Target, a GIY-YIG nuclease family protein from Bacteroidota: MESPEYYIYLIESEASGIWYVGLSQNPEERLLQHNKGKSKFTSGHIPWKLLYTEKAGSIGAARKLEKYYKTSSGKRKLKKKLGR

Starting 93-residue minibinder: SNYYTEKQFEKLVDAVADAIIKEVKGKSKDEILDLIFRAMEKQPELFPGYFAFDKNGNELDPSDLSKNAVKMPSGASAQLDVFYDRVMKKLAQ

Predicted structure:
Amino acid sequence: MESPEYYIYLIESEASGIWYVGLSQNPEERLLQHNKGKSKFTSGHIPWKLLYTEKAGSIGAARKLEKYYKTSSGKRKLKKKLGR
Amino acid sequence: SNYYTEKQFEKLVDAVADAIIKEVKGKSKDEILDLIFRAMEKQPELFPGYFAFDKNGNELDPSDLSKNAVKMPSGASAQLDVFYDRVMKKLAQ
């Protein structure tokens, strides 16, 4: 049985330094879509580069991990992971 | 942006409901959330499932939508909950 695999991904705007966190089964494909202007918010900050991915597993696991990274503690952990 | 007009939101809800209606019977909530997420990803120009922040950790809200706009919560998980409730309500009709 094929189970979907979800990732948390973190991209950084090379234009503005903004960090964006999303969920995807294919972060590299989503990065390409962002850089093609496919999403309204991210199209205003092109180009984006992929800084970090983390395999989460099921949609439920991915939602829990995203919720954690949305907290102040989670954001600080991302900064530490990336030496920022 | 984190906002939809009412027309945009209902159009997306209808598209997602149509995409999953044949597959929802007997599925758990997590399985249905997966179906919804995948249907929404096929319309990336309409799917705002994200959160963004600057280097100080301040979340960004880039929208100045009117009071009649459907304001989406920040983050894909919270947005999926909103879509789940609306899609399941529509399918129950």

The target site comprised a strand running from Ile18 to Ser24, nearby Tyr6, a loop bearing Phe41, and a helical surface presenting Ile59, Arg63, Glu66 and several lysines. The binder met it with a short strand, flanking loops and two helices. All structures and binding outcomes were computational estimates, and none was measured.

## Mutant 1

F53Q reduced predicted binding. In the binder's strand, Phe53 had paired with the target's Trp19 backbone and rested against Trp19 and Lys75. Glutamine held no stable contact and the pose shifted, suggesting that the ring anchored the strand.

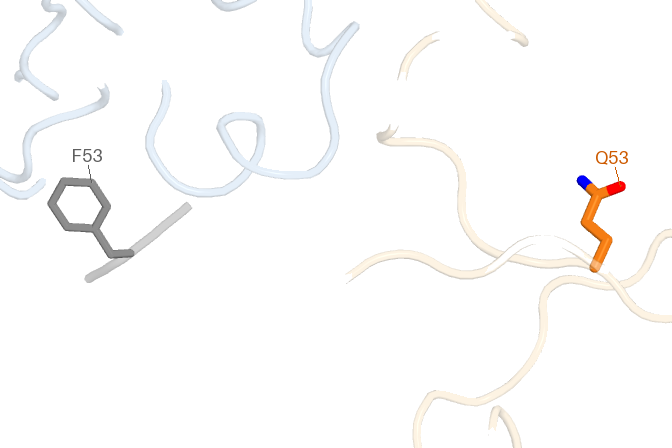
F53Q, with the old binder overlaid on the new pose, the old side chain gray and the new orange; target residues, otherwise blue, are too distant to appear. Each close-up shows one of several predicted models, with close polar atoms joined by dashes; the text follows the consensus of the predictions, so the two can differ.

## Mutant 2

Y50G+E59D ranked higher and became the running best. Gly50 replaced the binder loop's tyrosine packing against target Tyr20 and Phe41 with a backbone hydrogen bond to Tyr20. Nearby binder backbone gained bonds to target Tyr20 and Arg30, perhaps because glycine let the loop settle closer. Asp59 kept the salt bridges to target Lys70 and Lys75 but lost the packing.

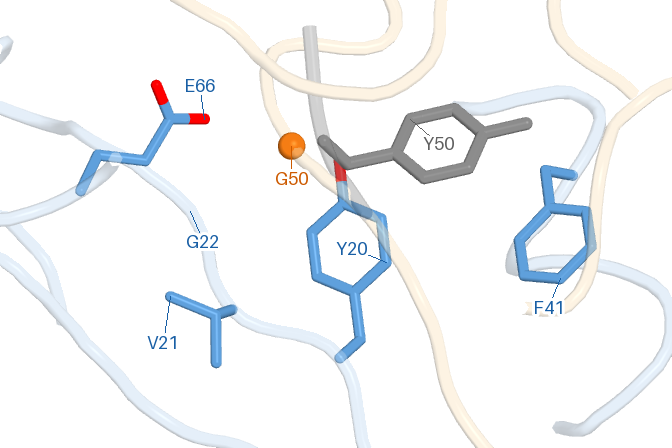
Y50G with target Tyr20, Val21, Gly22, Phe41 and Glu66.

## Mutant 3

K55D+S77N left predicted binding essentially unchanged and was not retained. Binder residue 55 bonded to target Lys79 through its backbone, which may explain the tolerated charge reversal. Asn77, like serine, hydrogen-bonded to target Arg63 and Glu66.

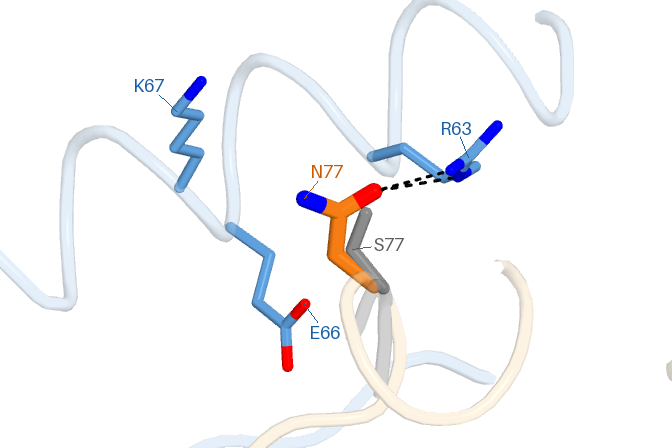
S77N with target Arg63, Glu66 and Lys67.

## Mutant 4

The calculation favored D59E+D64Q, which became the running best. The longer Glu59 regained packing against target Lys70 and Lys75 while keeping both salt bridges. Binder residue 64 made no persistent contact in either form, so glutamate offered the more visible explanation, although neither mutation was tested alone.

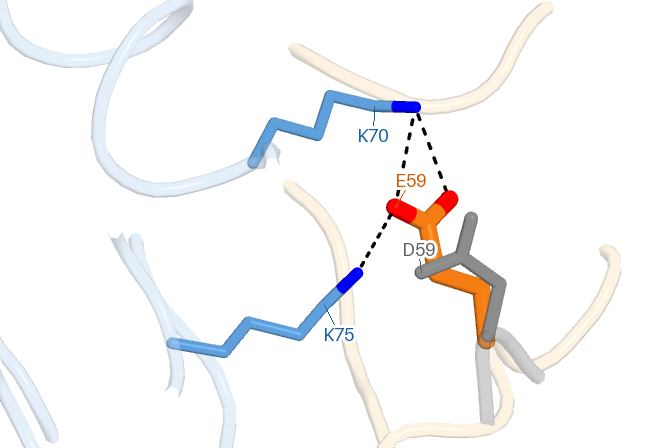
D59E with target Lys70 and Lys75.

## Mutant 5

S1W+G49I ranked lower. The binder's terminal Trp1 reached target Phe41, and Ile49 preserved a backbone bond to target Leu23. However, the surrounding loop lost bonds to target Arg30 and Tyr20, possibly because branched isoleucine restricted its shape.

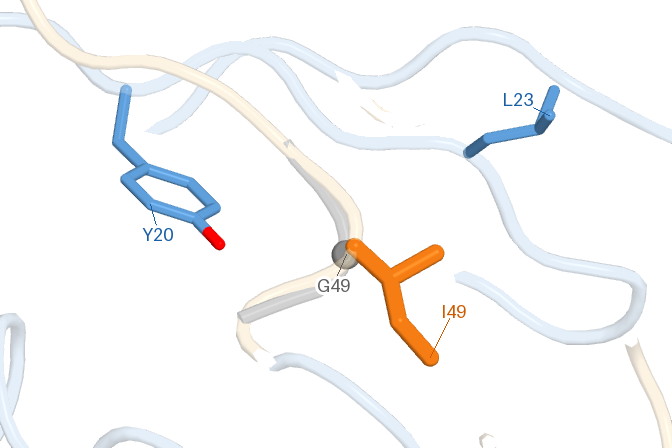
G49I with target Tyr20 and Leu23.

## Mutant 6

L33A improved predicted binding and was carried forward. In the binder's second helix, leucine had lain against target Ile59 and Arg63, whereas alanine only grazed Ile59. Hydrogen bonding between binder Ser77 and target Arg63 rearranged, and two loop bonds disappeared. These contacts did not clearly explain the gain.

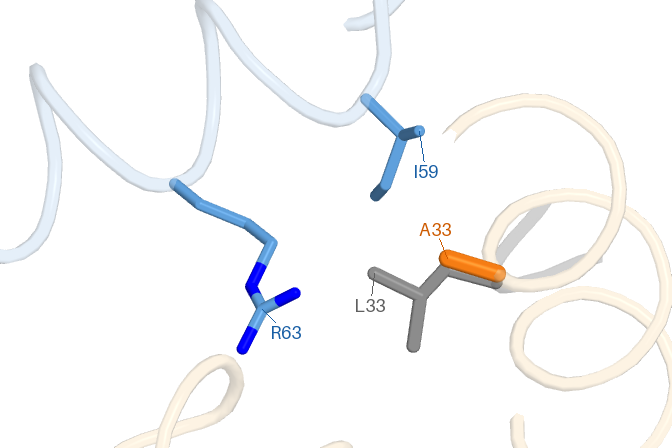
L33A with target Ile59 and Arg63.

## Mutant 7

G49Q+P62M was disfavored by the calculation. Met62 added target Tyr20 to the Phe41 contact made by proline, but Gln49 lost glycine's backbone bond to Tyr20. Binder Pro48 also lost its hold on both residues, suggesting that loop disruption outweighed the added packing.

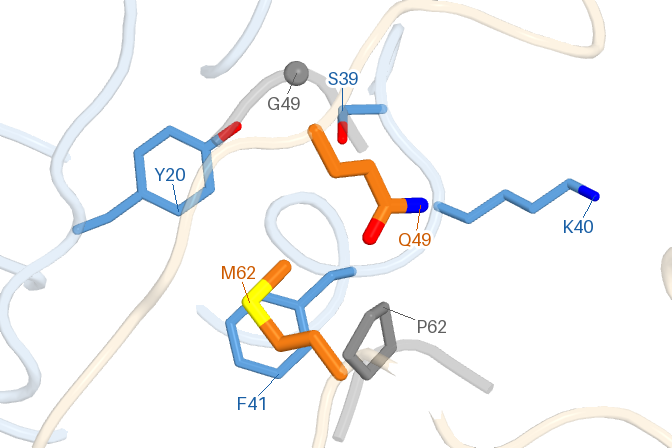
G49Q+P62M with target Tyr20, Ser39, Lys40 and Phe41.

## Mutant 8

Predicted binding was reduced for F37K+D61E. In the second helix, Phe37 had covered target Tyr6, Leu23 and Ile59. Lysine bonded to the Leu23 backbone but lost Ile59, and its charge probably suited this nonpolar patch poorly. Binder residue 61 remained peripheral.

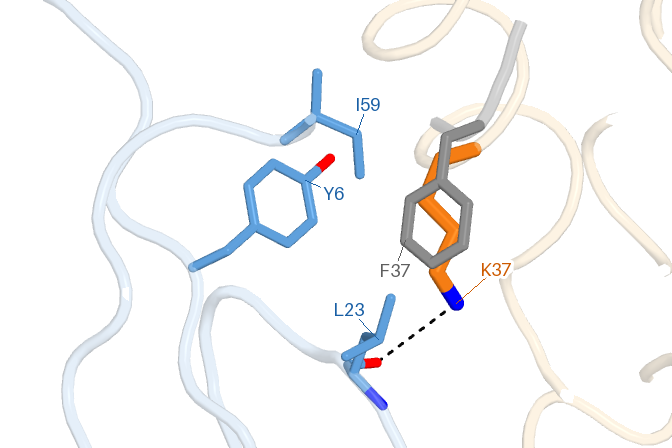
F37K with target Tyr6, Leu23 and Ile59.

## Mutant 9

R38Q+S77E ranked below the running best. In the third helix, Glu77 formed a salt bridge with target Arg63 but gave up serine's hydrogen bonds to it and packing against target Lys67. Binder residue 38 stayed marginal. The new charge pair apparently did not offset the other changes.

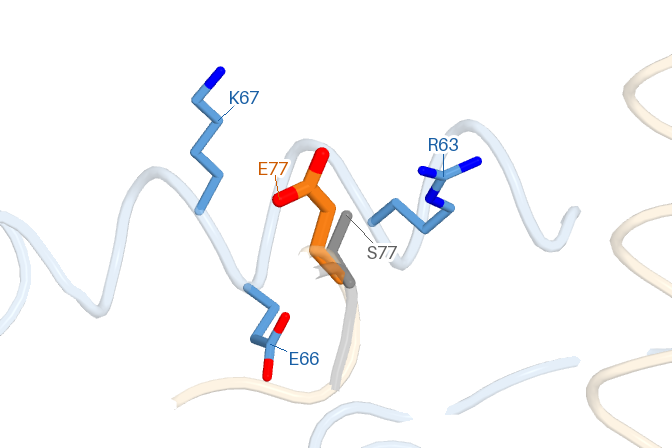
S77E with target Arg63, Glu66 and Lys67.

## Mutant 10

P48I+A76R greatly reduced predicted binding. Ile48 lost proline's backbone bond to target Tyr20 and its packing against Phe41. Arg76 kept alanine's contacts with target Leu23 and Glu66 but brought positive charge near target Arg30. Both a loosened loop and repulsion may have contributed.

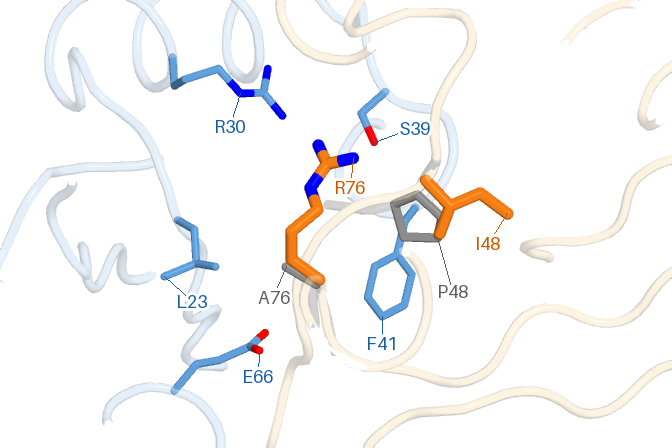
P48I+A76R with target Leu23, Arg30, Ser39, Phe41 and Glu66.

## Mutant 11

Q8D+S74K ranked about level with the running best, which was kept. Asp8 gave the binder's first helix a salt bridge to target Lys40, while Lys74, like serine, only brushed target Lys70. Losses elsewhere, including binder Phe51 against target Tyr69, may have cancelled the gain.

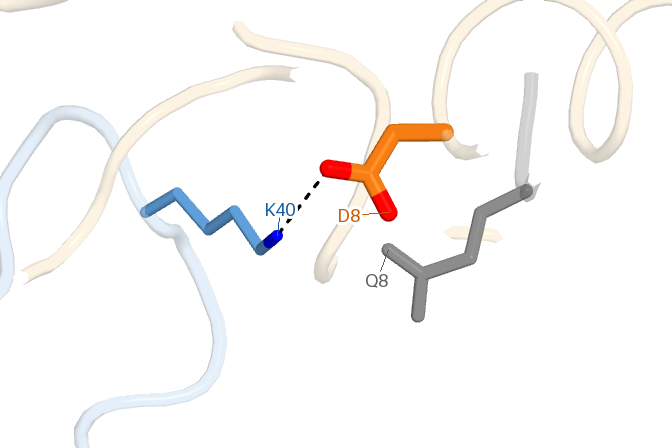
Q8D with target Lys40, the old binder overlaid on the new pose.

## Mutant 12

The calculation strongly disfavored R38K+G50Y. Binder residue 38 remained at the fringe. The restored Tyr50 did not resume its original contacts, instead bonding to the target's Val21 backbone and lying against Gly22, Leu23 and Glu66. Binder Asp34, Ala52 and Glu59 each lost packing, suggesting that accommodating the ring disturbed the wider interface.

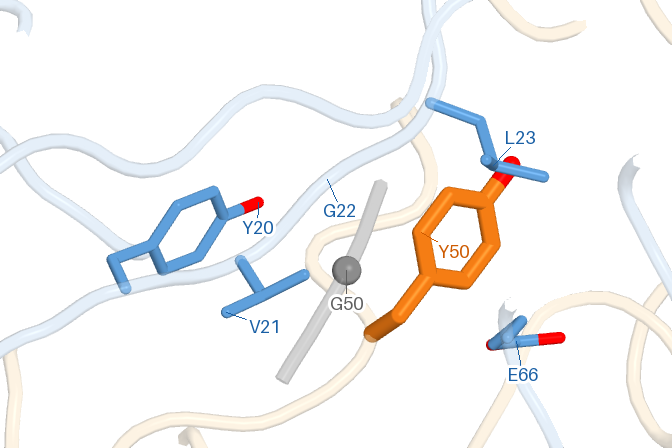
G50Y with target Tyr20, Val21, Gly22, Leu23 and Glu66.

## Mutant 13

With S1D+L60S, predicted binding was reduced. The binder's terminus remained only loosely engaged, while Ser60 lost leucine's contacts with target Ile18 and Phe41. Binder Ala52 also lost its packing, consistent with leucine supporting a shared hydrophobic cluster.

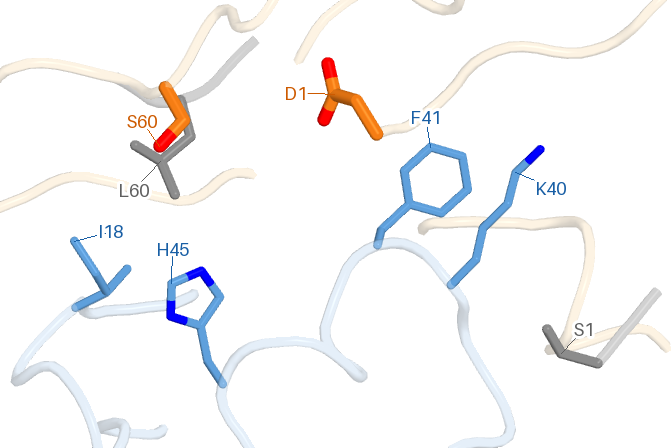
S1D+L60S with target Ile18, Lys40, Phe41 and His45.

## Mutant 14

D30L+F53W ranked lower. Leu30 touched target Ile59 as aspartate had. Trp53 kept the strand pairing and additionally reached target Val21 and Leu78, but binder backbone bonds to target Tyr20 and Lys79 were lost. The larger ring may have displaced the neighboring loops.

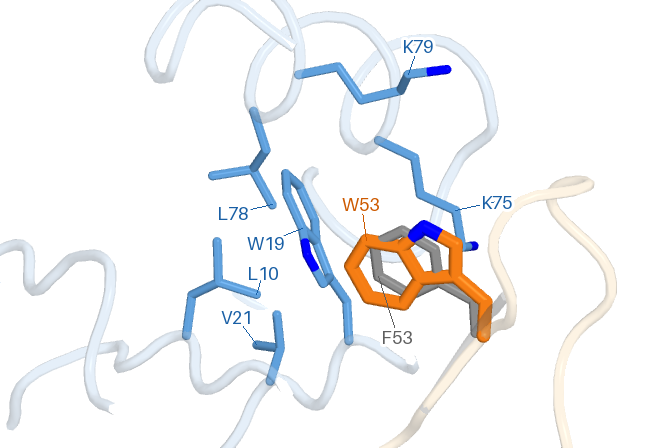
F53W with target Trp19, Val21, Lys75, Leu78 and Lys79.

## Mutant 15

F53L+D54Q was disfavored by the calculation. Leu53 retained phenylalanine's contacts with target Trp19 and Lys75, while Gln54 lost faint contacts with target Ile18 and Lys79. Binder Lys55 also lost its bond to Lys79. A poorer fit by leucine, or removal of an acid near that lysine, could account for the result.

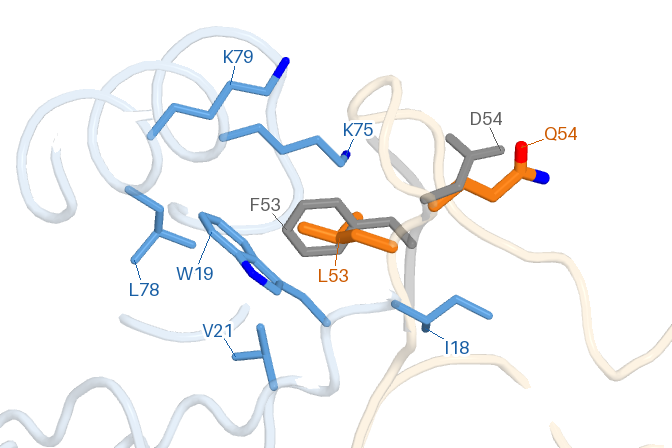
F53L+D54Q with target Ile18, Trp19, Lys75 and Lys79.

## Mutant 16

G75H+A76K ranked far lower. His75 pressed against target Glu66 and Lys70, which glycine had scarcely reached. Lys76 kept alanine's contacts without forming a salt bridge to Glu66. Added bulk and positive charge were probably ill suited to this approach of the third helix.

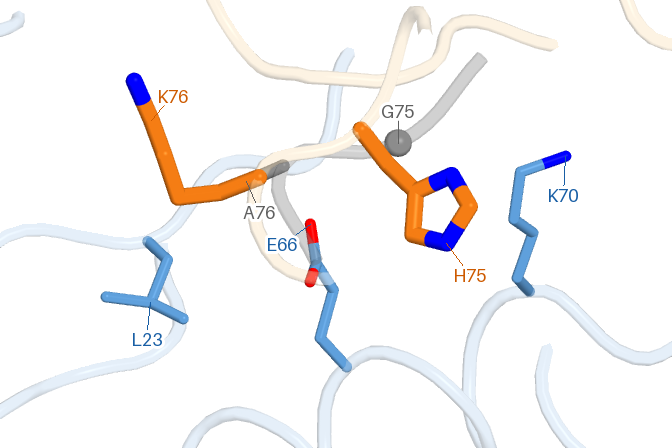
G75H+A76K with target Leu23, Glu66 and Lys70.

## Mutant 17

Predicted binding was sharply reduced by D30L+E59W. Leu30 again preserved contact with target Ile59. Trp59 lay against target Lys70, Thr71 and Lys75 but could not replace glutamate's salt bridges, and binder Pro48 lost its contacts. The missing charge pairing was a likely cause, though it was not isolated.

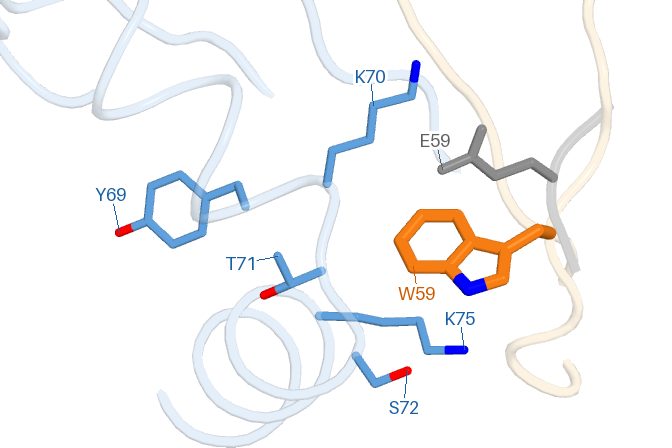
E59W with target Lys70, Thr71 and Lys75.

## Final design and target preferences

The overall best was mutant 6: SNYYTEKQFEKLVDAVADAIIKEVKGKSKDEIADLIFRAMEKQPELFPGGFAFDKNGNELDPSQLSKNAVKMPSGASAQLDVFYDRVMKKLAQ

It carried L33A+Y50G+D64Q, with Glu59 restored, and ranked far above the start with a confidently predicted interface.

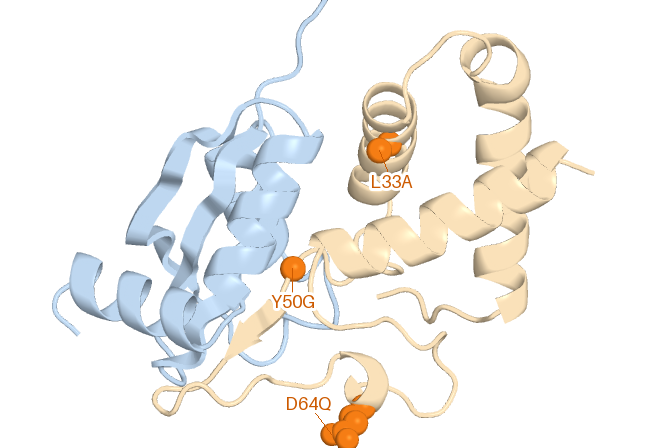
The final complex, with the target pale blue, the binder pale orange and side chains differing from the start as orange spheres.

The predictions favored a binder strand whose Phe51 and Phe53 paired with target Val21 and Trp19, with phenylalanine ranking above every alternative tried at 53. Hydrophobic binder residues covered the adjoining patches: Phe37 on target Tyr6, Leu23 and Ile59, and Leu60 on target Ile18 and Phe41. Binder acids met the basic surface, Glu59 at target Lys70 and Lys75, and the unvaried Asp81 at target Arg63.

Elsewhere on the binder, the predictions favored compact residues: Pro48, Gly49 and Gly50 presenting backbone to target Tyr20, alanine at 33, and Gly75 and Ala76 followed by a small, neutral hydrogen-bonding residue at 77. They disfavored bulk at 49, 50, 75 and 76, positive charge at 37 or 76, polar replacements at 53 or 60, and loss of the acid at 59. Most of these preferences were inferred from paired mutations, and only L33A and F53Q were tested alone.